The target is a 4'-phosphopantetheinyl transferase superfamily protein from Streptomycetaceae.

Target sequence: MTSVVPGIDDPARSPAIHVLRVSEHAAETRASGALAPLSREERERAAAFIRPVDRERYLVAHLALRRELGALLELDPAEVRLTRADCPVCGGPHGRPTVPGDPVHFSLSHAGDVVMLAFAAVPVGVDVEEYPSVASARETMTALHPREQAELAAVEDTTALPAVFARCWTRKEAYLKGTGTGLGEDPSVTYVSALDEPAPVPGWRLTDLPAPAGYSAAGALRQSTTHEAG

Starting minibinder: MLTAEERRDRKAEAVKRIVEMYERFKVIFNFILGEELKKALEEGGSDDIIFEAVATAYLQFADKVDETEDISEYLKGV

All structures and outcomes here come from computed predictions of the interface, not from measurements.

Variant 1 introduces p.Met21Glu into helix 1 of the binder and is predicted to improve binding. Met21 rests against target Leu183, whereas Glu21 has no consistent target partner. Elsewhere, binder Tyr22 now meets Leu183 and binder Glu23 reaches target Asp186, although binder Phe31 leaves target Phe165 and binder Lys39 approaches the like-charged target Arg51. The benefit is probably indirect, through a change in how the binder sits. This variant becomes the working design.

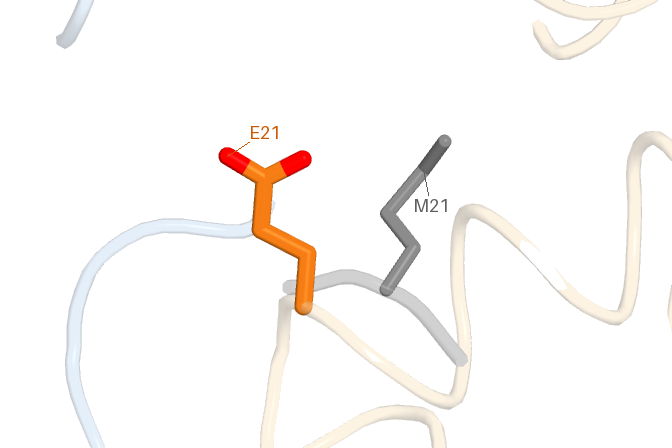
The p.Met21Glu site with the old binder overlaid on the new pose, the old side chain gray and the new one orange; target residues, otherwise blue, are too distant to appear. Dashes in these pictures mark polar contacts in a single prediction; the discussion ignores those that don't recur across predictions.

Variant 2 carries p.Asp66Glu in helix 3, and the modelled interaction is essentially unchanged. Both acids form salt bridges with target Arg45 and Arg84 and a backbone hydrogen bond to Arg84. Added packing against Arg45, and a hydrogen bond from binder Arg8 to the backbone of target Ala48, bring no evident benefit. Charge seems to matter more than length here. Asp66 stays.

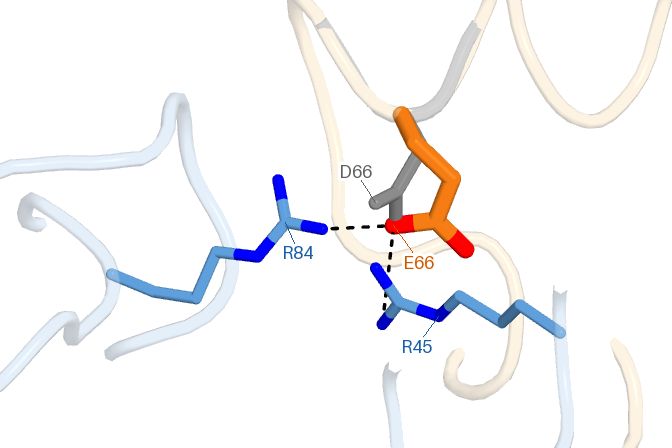
The p.Asp66Glu mutation beside target Arg45 and Arg84.

With p.Ala53Gln in helix 3, variant 3, the modelled interface deteriorates sharply. Ala53 only grazes target Arg51, and with glutamine the binder can no longer be placed reliably on the target. The larger side chain may crowd the interface or the binder's own helices, but there are no dependable new contacts to confirm either. Ala53 is retained.

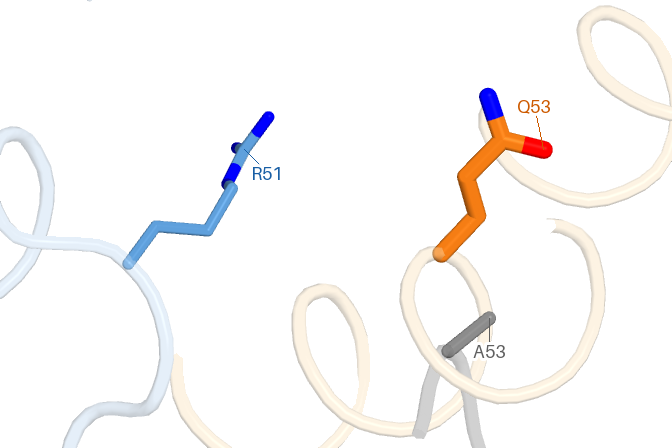
The p.Ala53Gln mutation with target Arg51.

Variant 4, p.Arg24Lys in helix 2, is predicted to impair binding. In the working design, Arg24 forms a salt bridge with target Glu173, lies against target Leu176 and Pro187, and hydrogen-bonds to the backbone of target Gly182. Lysine merely brushes the target loop from Leu183 to Glu185, and binder Tyr22 and Glu23 lose their packing too. Positive charge alone appears insufficient without arginine's reach and broad hydrogen-bonding group. The mutation is dropped.

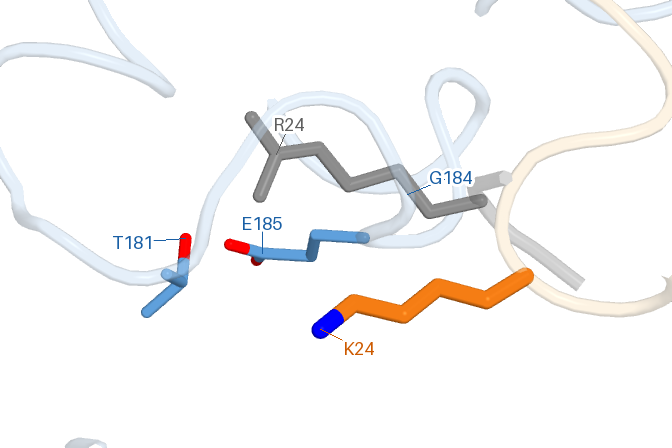
The p.Arg24Lys mutation near target Thr181, Gly184 and Glu185, with the old binder overlaid on the new pose.

In variant 5, p.Lys64Arg in helix 3, the modelled interaction gets stronger. Lys64 pairs with target Asp127 and Glu129, while arginine pairs only with Glu129. Binder Arg24 also gains packing against target Gly182, and binder Tyr74 loses contact with target Leu183. Arginine may meet this acidic patch with better geometry, though the contacts alone do not explain the gain. Arg64 joins the working design.

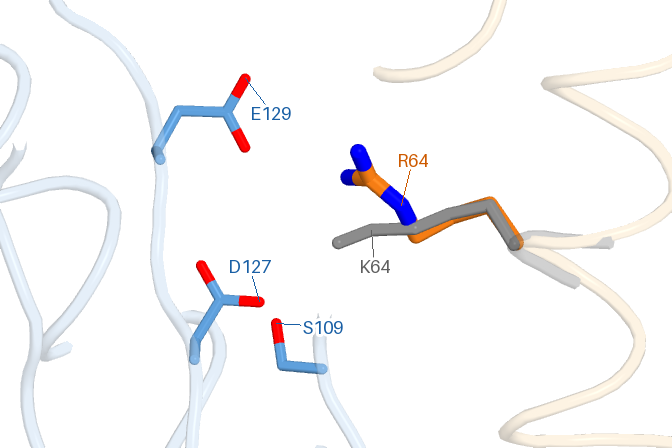
The p.Lys64Arg mutation with target Ser109, Asp127 and Glu129.

Variant 6 makes p.Glu67Gln in helix 3, and the modelled interaction gets weaker. Glu67 forms a salt bridge with target Lys177. The similarly sized but neutral glutamine instead touches target Leu108, while binder Tyr74 picks up target His94. These contacts apparently fail to replace the charge pair in this background, so Glu67 remains.

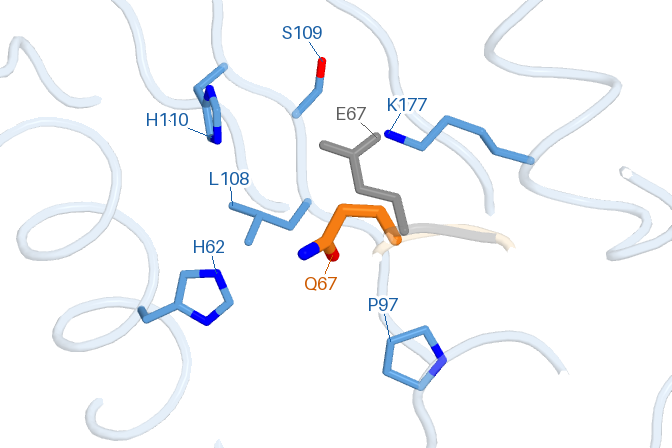
The p.Glu67Gln mutation among target residues including Leu108, His110 and Lys177.

The modelled interface improves with variant 7, p.Glu69Ile, in the loop after helix 3. Glu69 hydrogen-bonds to target His94 and lies against both it and target Leu183. Isoleucine keeps only the Leu183 contact, and binder Arg24 stops packing against target Gly182. A nonpolar side chain plausibly suits the leucine better and avoids the cost of partly burying a charge. Ile69 is carried forward.

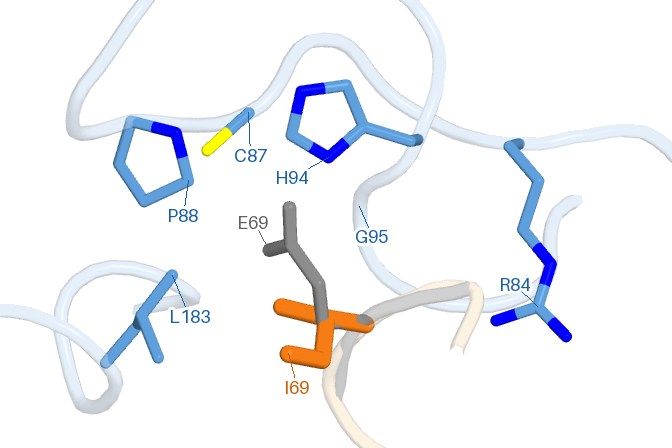
The p.Glu69Ile mutation with nearby target residues, including Arg84, His94 and Leu183.

Variant 8 places p.Glu23Ile in helix 2 and is predicted to impair binding. Both side chains lie against target Asp186, so the contacts offer no clear explanation. Isoleucine may be a poor match for these polar surroundings or for the start of the helix. The working design keeps Glu23.

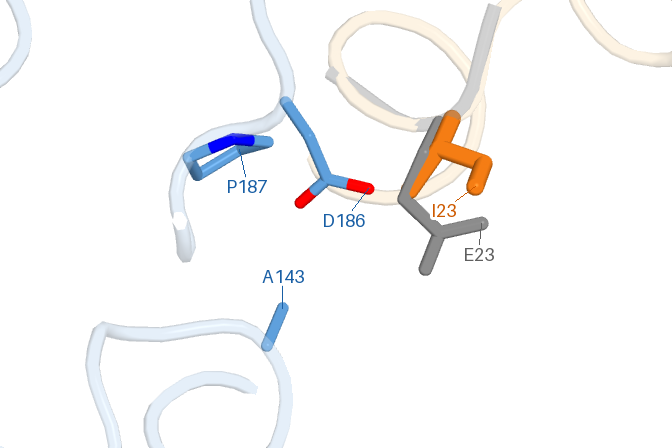
The p.Glu23Ile mutation beside target Ala143, Asp186 and Pro187.

Variant 9, p.Tyr22Ser in the loop between helices 1 and 2, leaves predicted binding about the same. Serine still touches target Leu183, as tyrosine does. Binder Arg24 and Thr68 gain contacts with target Gly182, and binder Asp70 no longer sits close to the like-charged target Glu41. The aromatic ring seems dispensable, or these shifts offset its loss. The mutation is not adopted.

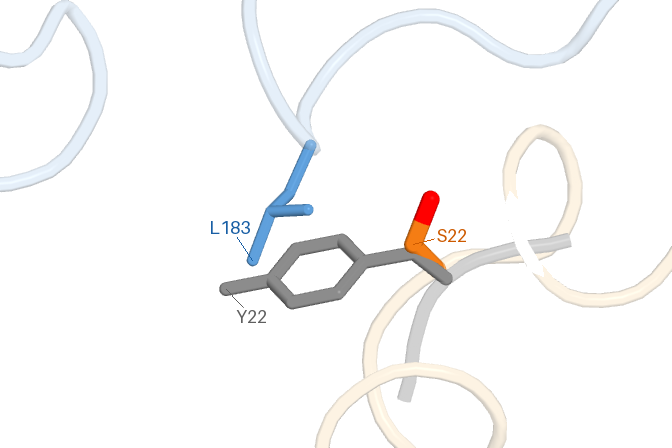
The p.Tyr22Ser mutation next to target Leu183.

Variant 10 enlarges the same loop residue with p.Tyr22Trp, and the modelled interface holds steady. Tryptophan maintains the contact with target Leu183 and extends to target Val89. Taken with the serine result, this suggests that side-chain size matters little at this position. Tyr22 stays.

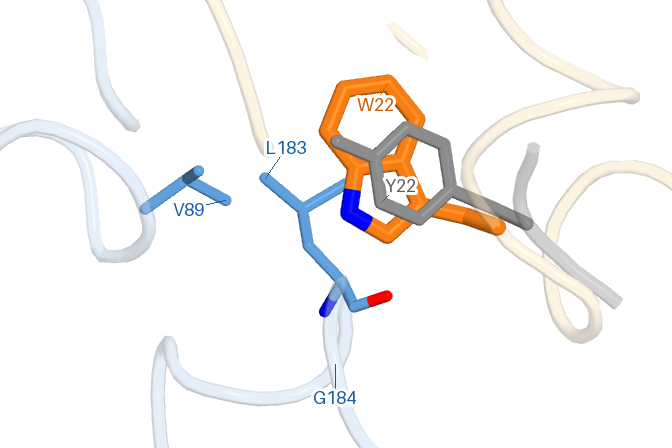
The p.Tyr22Trp mutation with target Val89, Leu183 and Gly184.

For variant 11, p.Glu23Thr in helix 2, predicted binding shows no clear change. Threonine keeps glutamate's contact with target Asp186, adds a hydrogen bond to it and touches target Pro187. Since threonine branches near the backbone just as isoleucine does, lost polarity is a likelier reason than branching for the isoleucine result. Glu23 is retained.

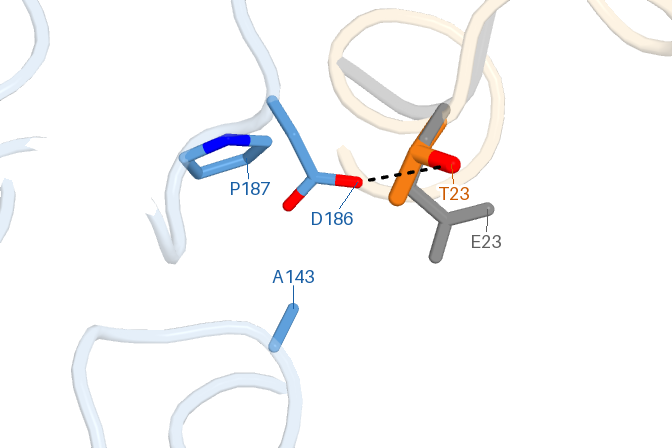
The p.Glu23Thr mutation beside target Ala143, Asp186 and Pro187.

Variant 12 introduces p.Lys11Tyr in helix 1, and the modelled interaction gets stronger. Lys11 makes no lasting contact with the target, whereas tyrosine settles against target Ala48, which binder Leu59 now reaches as well. The ring probably extends the nonpolar patch that Leu59 forms with target Phe49 and Ile50. Tyr11 enters the working design.

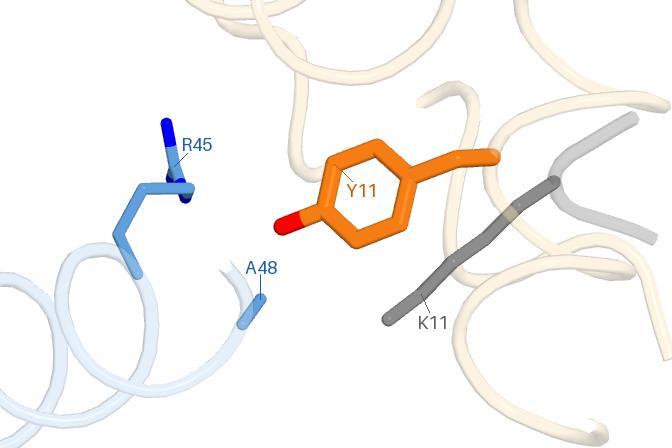
The p.Lys11Tyr mutation with target Arg45 and Ala48.

Variant 13 repeats p.Glu67Gln, now alongside binder Ile69 and Tyr11, and the modelled interaction stays level. As before, the salt bridge to target Lys177 gives way to contact with target Leu108. The local exchange does not explain why the earlier penalty is absent, and the value of this charge pair may depend on the rest of the binder. Glu67 again remains.

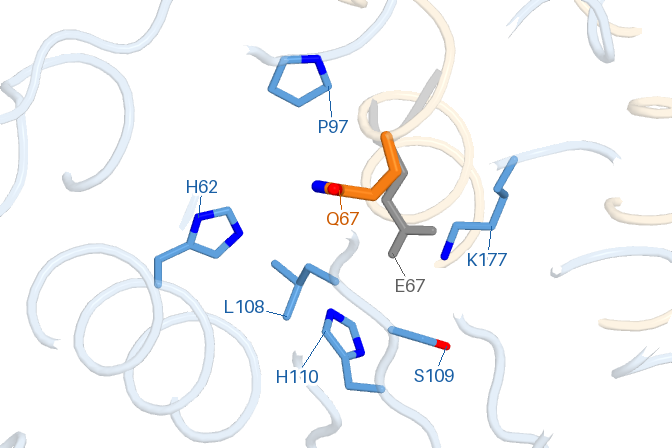
The p.Glu67Gln mutation with target His62, Pro97, Leu108, Ser109, His110 and Lys177.

Predicted binding is much the same in variant 14, p.Thr56Ser in helix 3. Both residues touch target Arg51 and hydrogen-bond to it. Serine preserves the hydroxyl, so threonine's extra methyl group appears to contribute little. Thr56 stays in place.

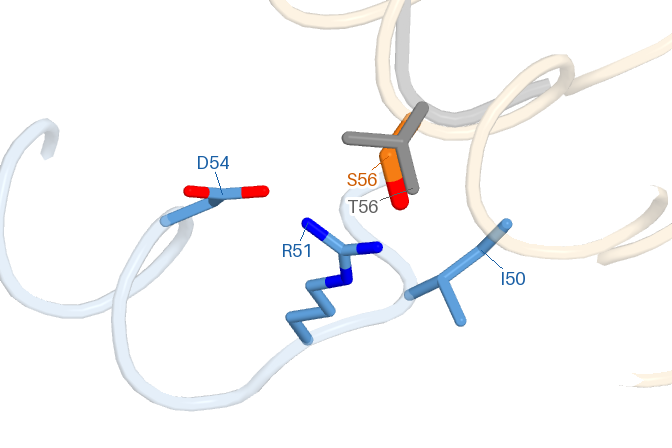
The p.Thr56Ser mutation near target Ile50, Arg51 and Asp54.

Variant 15, p.Phe31Leu in helix 2, has little effect on the modelled interface. Phenylalanine lies among target Pro132, Ser136, Thr140 and Phe165, while leucine leans on target Trp169 instead. The close approach of binder Asp70 to target Glu41 also disappears. This region seems able to accommodate either hydrophobic side chain through different partners. Phe31 is kept.

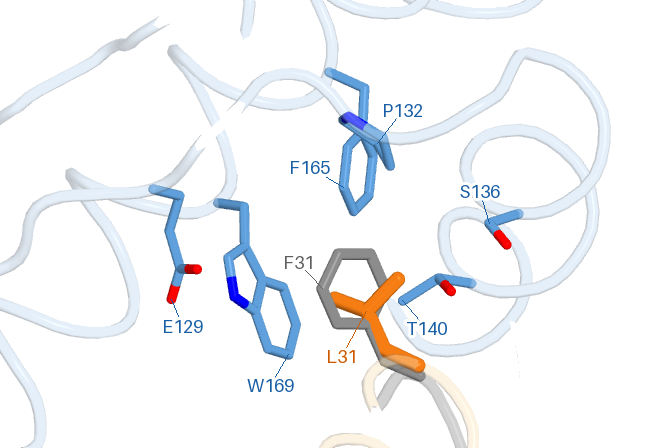
The p.Phe31Leu mutation among target residues including Pro132, Ser136, Thr140, Phe165 and Trp169.

With p.Lys38Leu in helix 2, variant 16 is predicted to bind about as well as the working design. Lys38 rests against target Ser133, whereas leucine only skims target Ser133, Ala135 and Ser136. The lysine contact probably contributes little, and these small residues offer leucine scant nonpolar surface. The mutation is set aside.

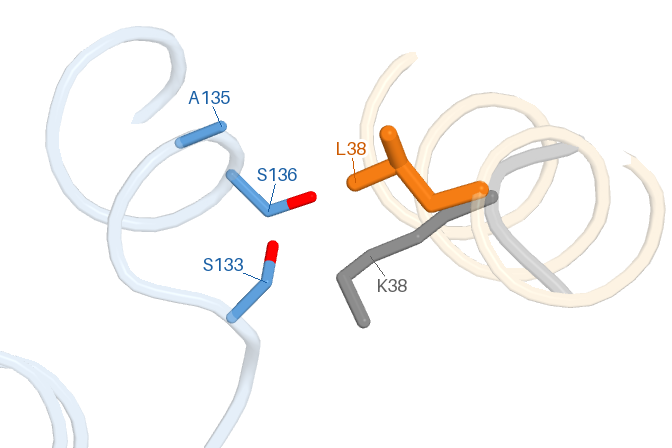
The p.Lys38Leu mutation beside target Ser133, Ala135 and Ser136.

Variant 17 carries p.Arg7Phe in helix 1, with no appreciable change in the modelled interaction. Phenylalanine contacts target Ala48 just as arginine does, but binder Tyr11 loses its own contact there. The two rings may compete for the same small surface. Arg7 remains.

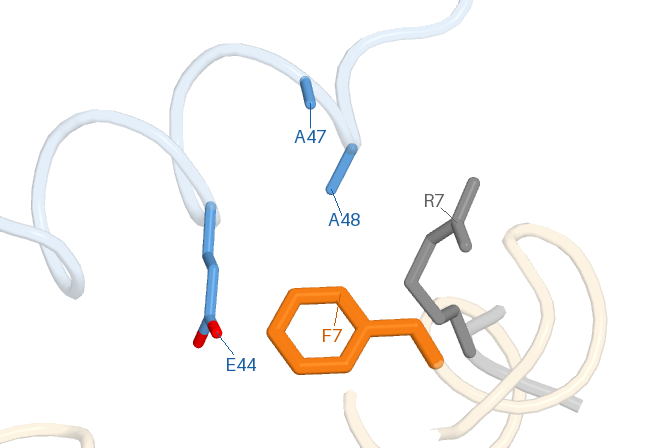
The p.Arg7Phe mutation with target Glu44, Ala47 and Ala48.

In variant 18, p.Ala55Val in helix 3, the modelled interface neither improves nor deteriorates noticeably. Alanine hardly reaches target Ile50, and valine makes fuller contact with it. However, binder Leu59 loses Ile50 and binder Tyr11 loses target Ala48, so the added bulk seems only to redistribute the packing. Ala55 is retained.

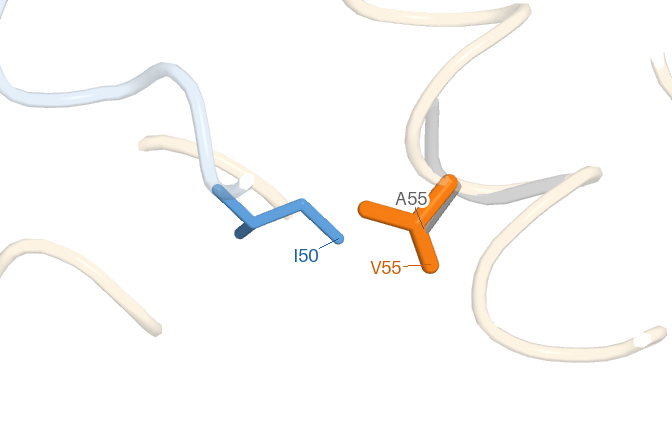
The p.Ala55Val mutation next to target Ile50.

The best design overall is variant 12, which combines p.Met21Glu, p.Lys64Arg, p.Glu69Ile and p.Lys11Tyr. Its modelled interaction is far stronger than that of the starting binder, and its interface is predicted with confidence.

Final sequence: MLTAEERRDRYAEAVKRIVEEYERFKVIFNFILGEELKKALEEGGSDDIIFEAVATAYLQFADRVDETIDISEYLKGV

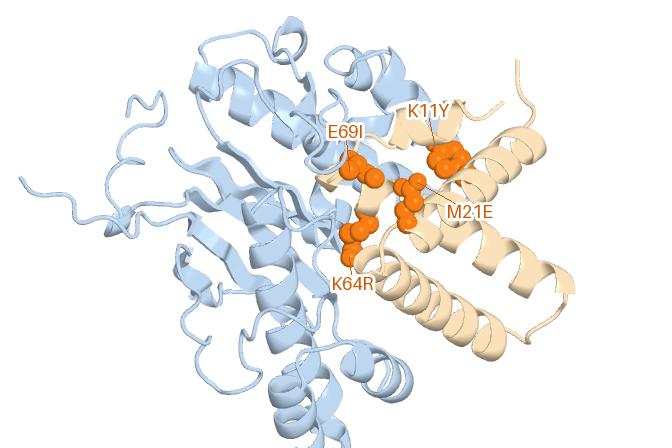
The whole final complex, with the target pale blue, the binder pale orange and side chains that differ from the start shown as orange spheres.

Against this target, the predictions favor nonpolar packing on several patches, with matched charges between them. Binder Tyr22, Phe25, Thr68 and Ile69 gather around target Leu183, where isoleucine is preferred to glutamate at position 69. Binder Val27 and Ile28 cover target Trp169, with phenylalanine or leucine acceptable at nearby position 31. Binder Leu59 spans target Ala48 to Ile50, and tyrosine at position 11 extends that patch. Glutamate is favored over methionine at binder position 21, apparently indirectly.

Among the charged positions, the predictions favor arginine over lysine at binder positions 24 and 64, facing target Glu173 and Glu129 respectively. Either acid serves at binder position 66 against target Arg45 and Arg84, and glutamate is the safer choice at position 67 opposite target Lys177. A small hydroxyl side chain suits binder position 56 beside target Arg51. The model also retains hydrogen bonds from binder Glu35 to target Ser133 and Ser136, from binder Gln60 and Asp63 to target Asp54 and His110, and from the backbone of binder Thr68 and Asp70 to that of target Arg96 and His94, although no variant tests them.

The predictions argue most strongly against replacing the small binder Ala53 with glutamine, and they also disfavor lysine at position 24 and isoleucine in place of a polar residue at position 23. Extra hydrophobic surface at binder positions 7, 22, 38 or 55 brings no predicted gain, even where it adds a contact.